# Side-chain requirements of a nanobody against a DUF5082 domain

A surface that mixes aromatic rings, aliphatic side chains and charges poses a chemical problem: a binder must cover the nonpolar patches without stranding the polar groups beside them. The site studied here, formed by helices and adjoining loops of a DUF5082 domain-containing protein, was such a surface. All structures and outcomes below came from computational prediction, and none from laboratory measurement.

Target sequence: MTEKELLLRHSALIVKDLFKSLNTVVNKYYKFSDTSYKSEVGTSQYWKSVAGMEQMQLEIEQLLEQLKAMDEITNWNSKLHQDRYKFVEKYSEILTRYEEWEQW

Starting nanobody sequence: QVQLQESGGGLEQPGGSLRLSCATSGVNVFRNNMGWYRQAPGKQRELVATFGLGDIIRYADFVEGRFTISRDNAKNTVYLQMNGLRPEDTAVYYCHALAQPYGSRRFGDYWGQGTQVTVSS

Predicted structure:
Amino acid sequence: MTEKELLLRHSALIVKDLFKSLNTVVNKYYKFSDTSYKSEVGTSQYWKSVAGMEQMQLEIEQLLEQLKAMDEITNWNSKLHQDRYKFVEKYSEILTRYEEWEQW
Amino acid sequence: QVQLQESGGGLEQPGGSLRLSCATSGVNVFRNNMGWYRQAPGKQRELVATFGLGDIIRYADFVEGRFTISRDNAKNTVYLQMNGLRPEDTAVYYCHALAQPYGSRRFGDYWGQGTQVTVSS
């Protein structure tokens, strides 16, 4: 196995783990959103769940930046780019600055 | 920044219809939680209908299929079609958004000034 082949195998595992983390954080966002939906507007529980939504959005963006950084390591793998684009399109409603997401 | 303006209220007979509109600016109605609340004199404000994320729509039990919430992203407007009006629907109707304004990562709670709906007994 060449050094290049070993690097590509390890990067594929990293990408898989990053997408797994993305899905976990998205689920947490929807759970916070549902809690805010069920809470009385303006209460401590309401604003605590809204703060959770904000935090999950930040974590999603951080994970997307890590996935974008994997482009160079994977030699600009077209499947990685396609999977990243599909994720952004599917969850655009929960991303801040969704008008800028084409650069992902 | 964020502005919500209701219109379409008025006086109606029982069984009649009204269409409420909420014109918005500073938010994208497609990507924000938005809905309608109402408050009758001496009562607490209560949910009528709301959009959630993922195209979820919720109605209060008292709606009983009589009202329909909708939105037009091109006009930045949310609607409440009210059919089969009853005297107990008499209230001030408020548009509400749990939203992040353009250029902000912070959610805020935004309310319109309200529109009066009166259904004669």
């Amino acid at each position: 196995m060449t050094e290049k082949e070993l690097l590509l195998r390890h990067s594929a595992l990293i990408v898989k783990d990053l997408f797994k983390s993305l899905n976990t954080v998205v689920n947490k966002y929807y759970k916070f959103s549902d809690t805010s939906y069920k809470s009385e507007v303006g209460t401590s529980q309401y604003w605590k769940s809204v703060a959770g939504m904000e935090q999950m959005q930040l974590e999603i963006e951080q994970l997307l930046e890590q996935l974008k950084a994997m482009d160079e390591i994977t030699n600009w793998n077209s499947k990685l780019h396609q999977d990243r684009y599909k994720f952004v399109e599917k969850y655009s409603e929960i991303l801040t600055r969704y008008e800028e997401w084409e650069q992902w | 920044q964020v502005q919500l303006q209701e219109s379409g209220g008025g006086l109606e007979q029982p069984g009649g219809s009204l269409r409420l509109s909420c014109a918005t600016s500073g938010v994208n109605v497609f990507r924000n939680n938005m809905g309608w609340y109402r408050q009758a004199p001496g009562k607490q404000r209560e949910l009528v209908a709301t959009f959630g994320l993922g195209d979820i729509i919720r109605y209060a039990d008292f709606v009983e299929g009589r009202f329909t919430i909708s939105r037009d992203n091109a006009k930045n407007t949310v609607y409440l079609q009210m059919n089969g009006l009853r005297p107990e629907d008499t209230a001030v109707y408020y548009c509400h958004a749990l939203a992040q304004p353009y250029g902000s990562r912070r959610f805020g709670d935004y309310w319109g000034q309200g529109t009066q709906v009166t259904v004669s007994s």

Residues were numbered sequentially along each chain, without an antibody numbering scheme. Each trial modified the running best, initially the starting nanobody, and was compared with it.

## 1. Arg106 to Ser and Asp109 to Ser

In the binder's CDR3, Arg106 formed a salt bridge with target Glu54, while Asp109 hydrogen-bonded to target Tyr46 and lay against that ring and Trp47. When both became serine, predicted binding fell sharply.

The variant could not be placed reliably on the target. Serine is short and neutral, and probably replaced neither interaction, although the damage could not be divided between the swaps.

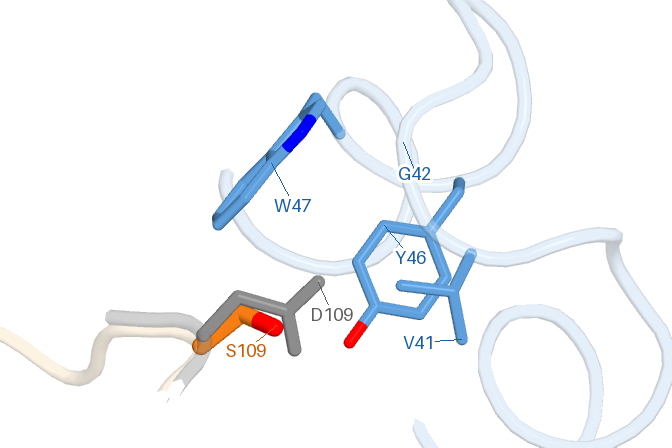
Asp109 to Ser near target Tyr46 and Trp47, with the old side chain gray, the new one orange and target residues blue. In every panel, a dashed line is a polar contact in that particular model; the discussion ignores those that don't recur across predictions.

## 2. Asp109 to Thr

Binder Asp109, the partner of target Tyr46 and Trp47, was now changed alone. The threonine variant showed a large loss in predicted affinity.

No dependable binding geometry emerged. Threonine can form hydrogen bonds, but its branched, neutral side chain apparently could not stand in for a carboxylate accepting one from the tyrosine hydroxyl.

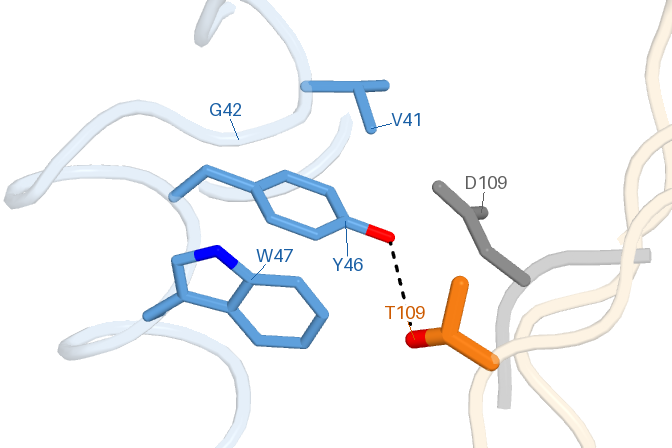
Asp109 to Thr beside target Val41, Tyr46 and Trp47.

## 3. Leu98 to Met

Leu98, in the binder's CDR3, rested on target Tyr46 and Val50. With methionine there, modelled binding went down.

Met98 kept those contacts and reached target Met53, while binder Arg31 gained a hydrogen bond to the backbone of target Leu95. The contacts therefore did not explain the decline; possibly the more flexible side chain cost more to hold in place.

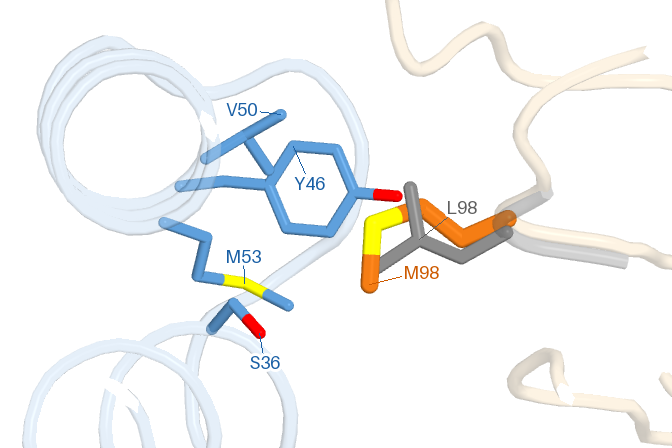
Leu98 to Met among target Tyr46, Val50 and Met53.

## 4. Leu53 to Ser and His96 to Tyr

Leu53, in the binder's CDR2, lay against target Tyr29, Tyr30 and Glu93, whereas His96 in CDR3 only grazed target Val41 and Tyr46. With the running best as the baseline, the paired swaps greatly lowered predicted affinity.

The modelled complex was too uncertain to interpret. Serine may have uncovered the aromatic patch, or tyrosine may have crowded its neighbours.

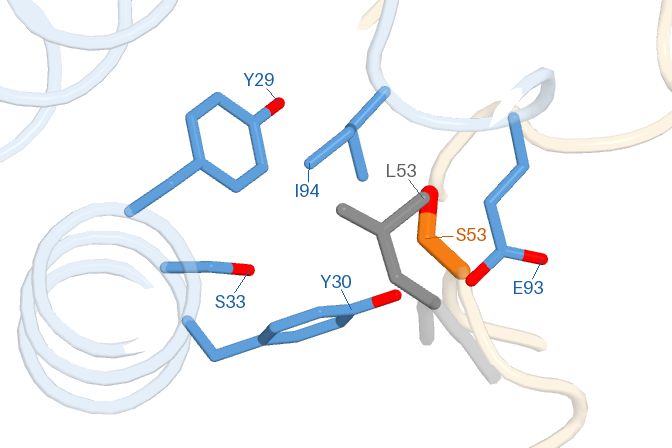
Leu53 to Ser near target Tyr29, Tyr30 and Glu93.

## 5. Gly52 to Val and Ile56 to Ser

Both CDR2 residues of the binder made only glancing contact with target Tyr37. Relative to the running best, these swaps gave a poorer predicted binder.

Val52 packed against the ring, and Ser56 had no persistent partner. Replacing glycine may have restricted the loop's backbone, but neither swap was tested alone.

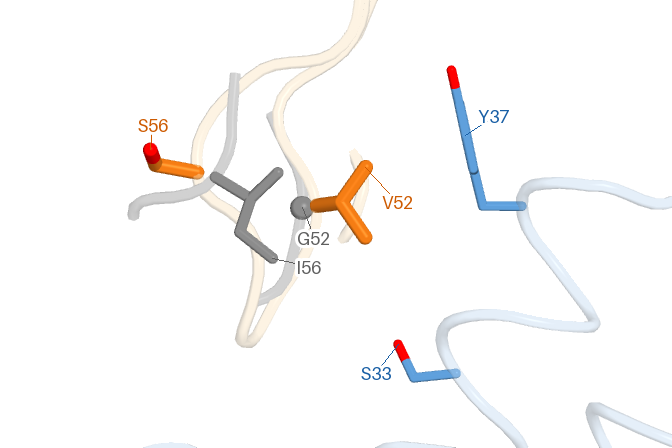
Gly52 to Val and Ile56 to Ser beside target Ser33 and Tyr37.

## 6. Arg105 to His and Asp109 to Asn

Binder Arg105, in CDR3, touched target Leu58 and formed a salt bridge with Glu61, close to the like charge of target Arg97. Binder Asp109 engaged target Tyr46 and Trp47. Together, the swaps produced much looser predicted binding.

No credible arrangement of the complex was found. Asparagine preserves aspartate's shape without its charge, so the result was consistent with a need for the carboxylate, although His105 may also have contributed.

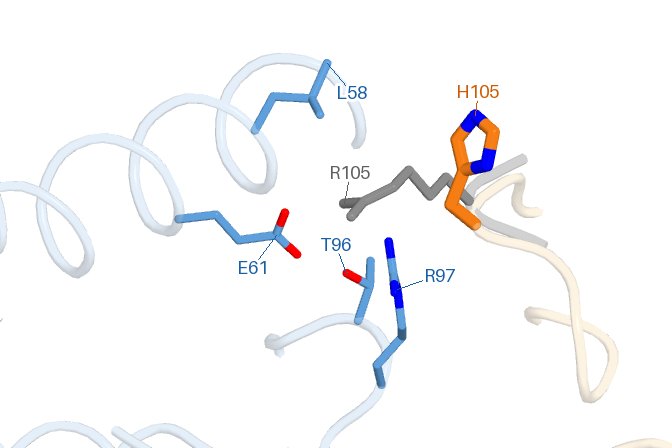
Arg105 to His near target Leu58, Glu61 and Arg97.

## 7. Thr50 to Trp and Leu98 to His

Thr50, in the binder's CDR2, sat against target Tyr37, and binder Leu98 against target Tyr46 and Val50. When both were swapped, predicted binding dropped steeply.

The variant's position on the target remained unresolved. Tryptophan may have been too bulky, or histidine a poor fit for a nonpolar patch that suited leucine.

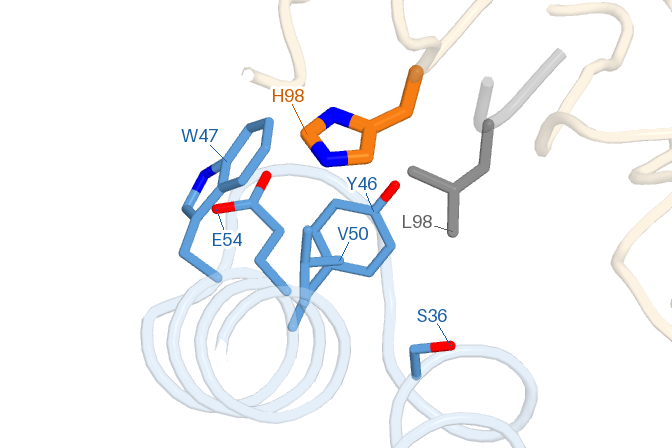
Leu98 to His near target Tyr46, Trp47 and Val50.

## 8. Arg31 to Ile and Ile56 to Ser

Arg31, in the binder's CDR1, hydrogen-bonded to the backbone of target Ser92 and leaned on target Tyr98; binder Ile56 brushed target Tyr37. This variant showed a gain in predicted affinity and became the running best, with both swaps carried forward.

Ile31 made no lasting contact, while Ser56 now packed against target Tyr37. Nearby, binder Phe30 met target Ile94, and binder Asn32 hydrogen-bonded to target Ser33 and touched Met53. Releasing the arginine may have let CDR1 settle more closely. Ser56 had also appeared in the unfavorable fifth trial, so its own contribution remained uncertain.

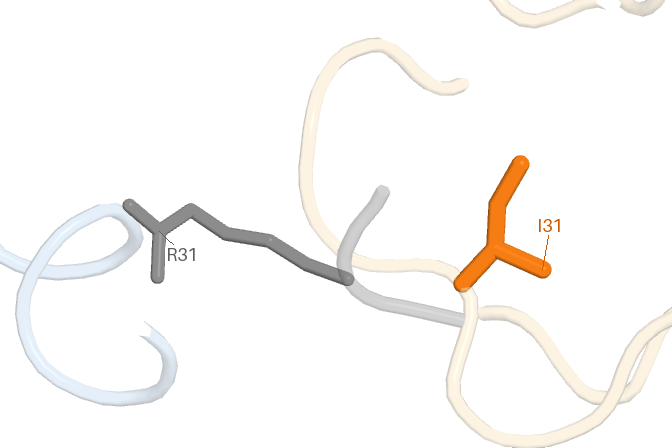
Arg31 to Ile, with no target residue close enough to be drawn.

## 9. Asp109 to Lys

Binder Asp109 still hydrogen-bonded to target Tyr46 and lay against Trp47. With lysine in its place, computed binding went down sharply.

No trustworthy complex was obtained. Lysine lengthened the side chain and reversed its charge; taken with the serine, threonine and asparagine variants, this suggested that a short, negatively charged acceptor was needed.

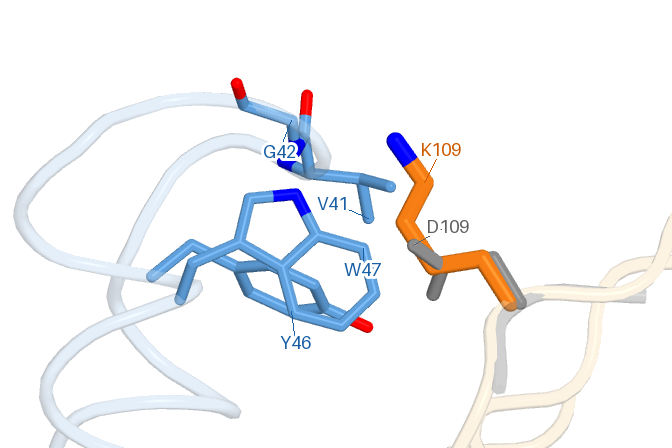
Asp109 to Lys near target Val41, Tyr46 and Trp47.

## 10. His96 to Tyr

Binder His96, in light contact with target Val41 and Tyr46, was this time changed alone. Against the running best, tyrosine greatly lowered predicted affinity.

The binder had no well-defined placement. This swap might thus have sufficed to cause the loss in the fourth trial. Despite its sparse contacts, histidine seemed to provide a shape or polarity that the larger ring could not match.

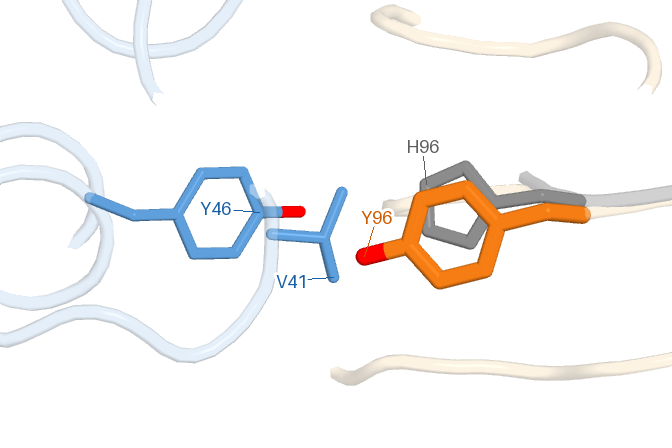
His96 to Tyr beside target Val41 and Tyr46.

## 11. Ile57 to Trp

Ile57, in the binder's CDR2, hydrogen-bonded through its backbone to target Tyr37. Relative to the running best, tryptophan made the nanobody a poorer predicted binder.

Trp57 only skimmed that tyrosine, the hydrogen bond disappeared, and binder Asn33 lost its packing against the same ring. The bulky indole probably shifted the loop, which would explain how a side-chain swap removed a backbone interaction.

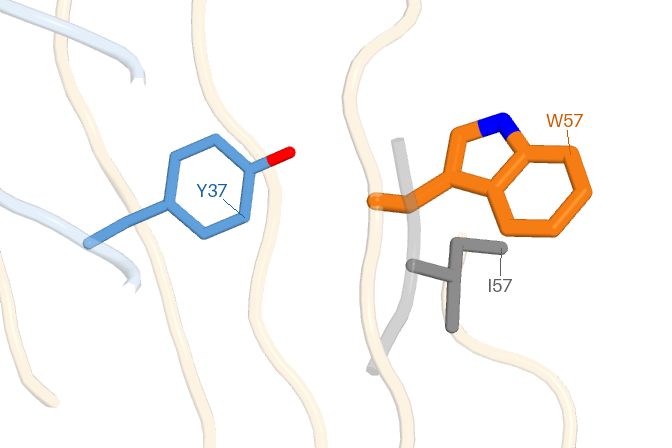
Ile57 to Trp beside target Tyr37.

## 12. Arg105 to Met

In the running best, binder Arg105 lay against target Glu61 and formed a salt bridge with it. Methionine produced tighter predicted binding, and this variant became the running best.

Met105 gave up the salt bridge and packed against target Leu58. Binder Gly103 gained a backbone-to-backbone hydrogen bond with target Thr96, and the binder's framework Tyr37 bonded to the backbone of target Val41, although binder Arg58 lost its bond to the backbone of target Tyr37. A neutral chain plausibly suited the leucine while avoiding repulsion from target Arg97.

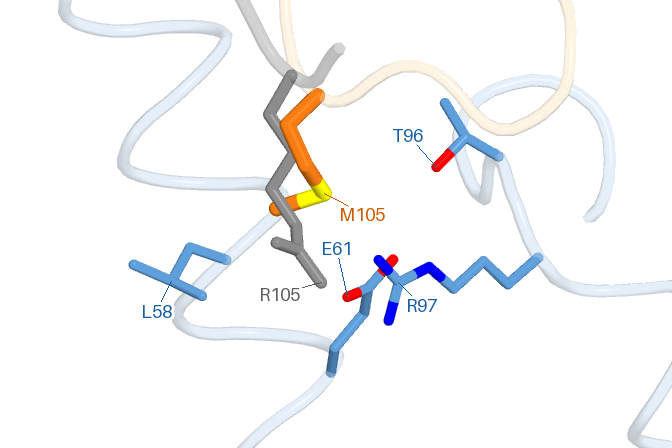
Arg105 to Met among target Leu58, Glu61, Thr96 and Arg97.

## 13. Arg106 to Leu and Phe107 to Tyr

Binder Arg106 paired with target Glu54. Its CDR3 neighbour Phe107 covered target Val50, Met53 and Glu54, and hydrogen-bonded to that glutamate through its backbone. When both were swapped, predicted binding went down.

Tyr107 retained these contacts and added a hydrogen bond to target Tyr29, but Leu106 scarcely reached the glutamate. Binder Ile57 and Arg58 gained hydrogen bonds to target Tyr37, while binder Tyr37 and His96 lost their hold on target Val41. The missing salt bridge was a plausible cause, though not an isolated one.

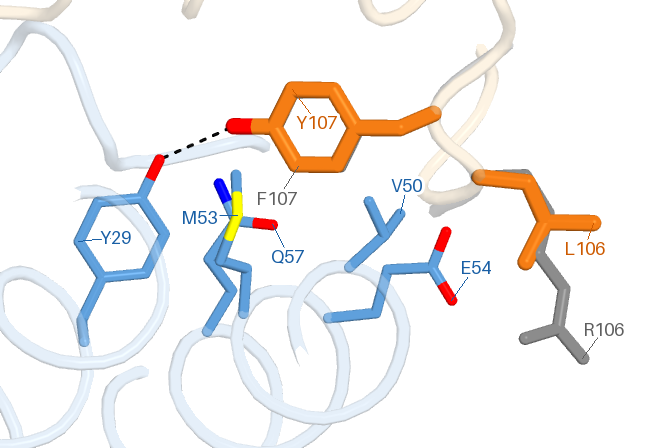
Arg106 to Leu and Phe107 to Tyr near target Tyr29, Val50, Met53 and Glu54.

## 14. Leu53 to Tyr and His96 to Gln

Binder Leu53 rested on target Tyr30, and binder His96 now packed against target Val41. The doubly swapped variant showed a large loss in predicted affinity.

Tyr53 still met target Tyr30, but Gln96 only grazed target Val41 and Tyr46. Binder Phe30 left target Ile94, and binder Asn32 lost its hydrogen bonds to target Tyr29 and Ser33. New contacts with target Tyr37 and Thr96 apparently did not compensate. The larger Tyr53 may have displaced CDR1, or glutamine may have lacked histidine's fit.

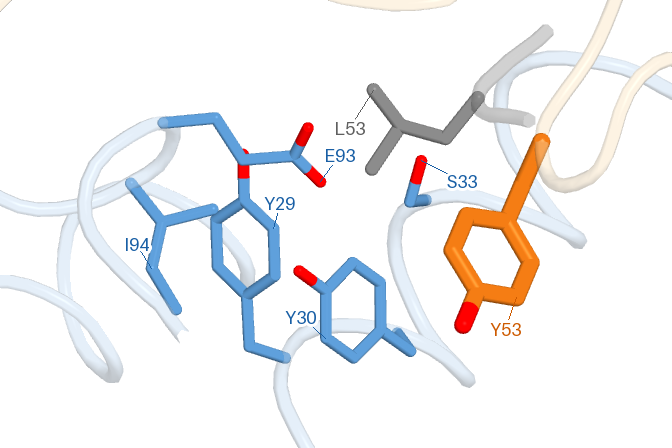
Leu53 to Tyr among target Tyr29, Tyr30, Ser33 and Ile94.

## 15. Asn33 to Ile and Met105 to Arg

Asn33, in the binder's CDR1, hydrogen-bonded to target Ser36 and touched target Tyr37; binder Met105 lay against target Leu58. With these swaps, modelled binding went down.

Ile33 touched both partners but could not form the hydrogen bond, and Arg105 met the leucine without recovering its salt bridge. Binder Phe30 lost target Ile94 and binder Tyr37 lost target Val41, while binder Ile57 and Arg58 gained hydrogen bonds to target Tyr37. The lost polar contact and the restored charge could each have contributed.

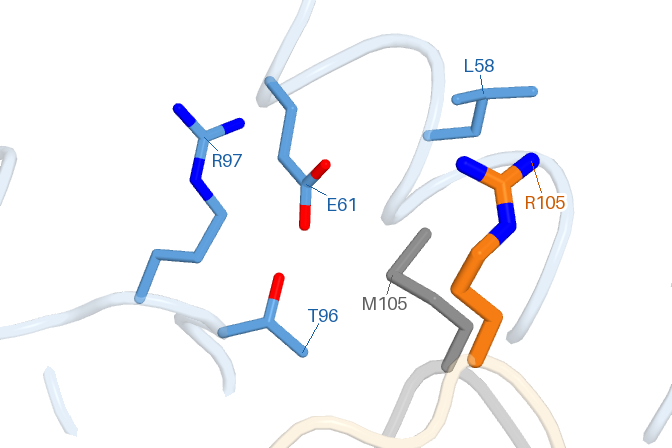
Met105 to Arg near target Leu58, Glu61 and Arg97.

## 16. Ser56 to Lys and Tyr102 to Arg

Binder Ser56 touched target Tyr37, and Tyr102, in the binder's CDR3, lay against target Thr96 and Glu99. With the running best as the baseline, the pair left predicted affinity about the same, and neither swap was kept.

Lys56 retained the tyrosine contact and added a salt bridge with target Asp34, whereas Arg102 only brushed target Tyr98 and Glu99. Binder Gly103 lost its hydrogen bond to target Thr96, which binder Met105 now touched. Gains and losses may have cancelled.

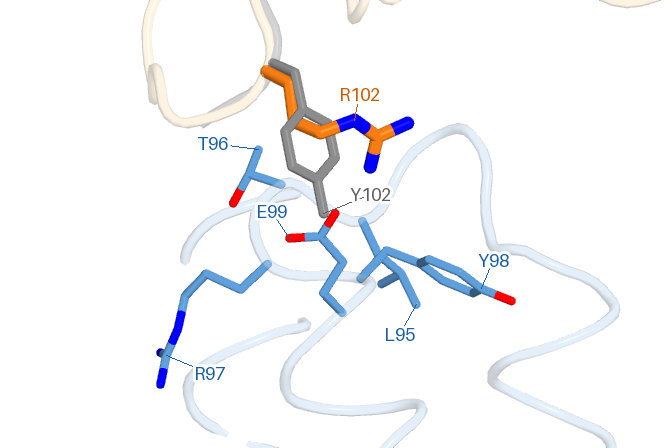
Tyr102 to Arg near target Thr96, Tyr98 and Glu99.

## The final design and what the target favored

The best design overall came from the twelfth trial and carried Arg31 to Ile, Ile56 to Ser and Arg105 to Met. It was predicted to bind better than the starting nanobody, with a confidently modelled interface.

Final nanobody sequence: QVQLQESGGGLEQPGGSLRLSCATSGVNVFINNMGWYRQAPGKQRELVATFGLGDSIRYADFVEGRFTISRDNAKNTVYLQMNGLRPEDTAVYYCHALAQPYGSMRFGDYWGQGTQVTVSS

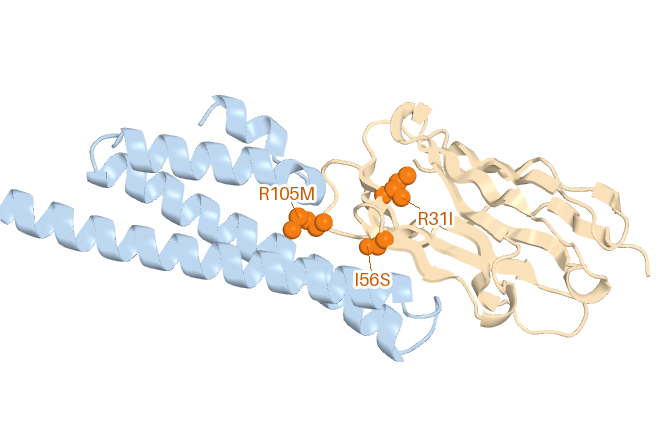
The final complex, with the target pale blue, the binder pale orange and side chains differing from the start as orange spheres.

The predictions favored a CDR3 that matched nonpolar patches and polar groups individually. Binder Asp109 supplied a short carboxylate for target Tyr46, and Arg106 a positive charge for target Glu54. Binder Leu98 and Phe107 covered target Val50 and Met53, while His96 and framework Tyr37 and Trp111 met target Val41. At binder position 105, neutral methionine against target Leu58 was preferred to arginine, even at the cost of a salt bridge.

In the binder's other loops, the favored design placed nonpolar Phe30 and Leu53 against target Ile94 and Tyr30, respectively. Binder Asn32 and Asn33 provided small polar groups for target Tyr29, Ser33 and Ser36, and compact Thr50 and Ser56 flanked target Tyr37. Several of these preferences rested on paired swaps or modelled contacts alone.

The predictions argued most strongly against replacing binder Asp109 or His96, and also against methionine at binder position 98 and added bulk at 57. Extra contacts were not sufficient by themselves: the favored designs were those that kept CDR1 and CDR3 seated on the target together.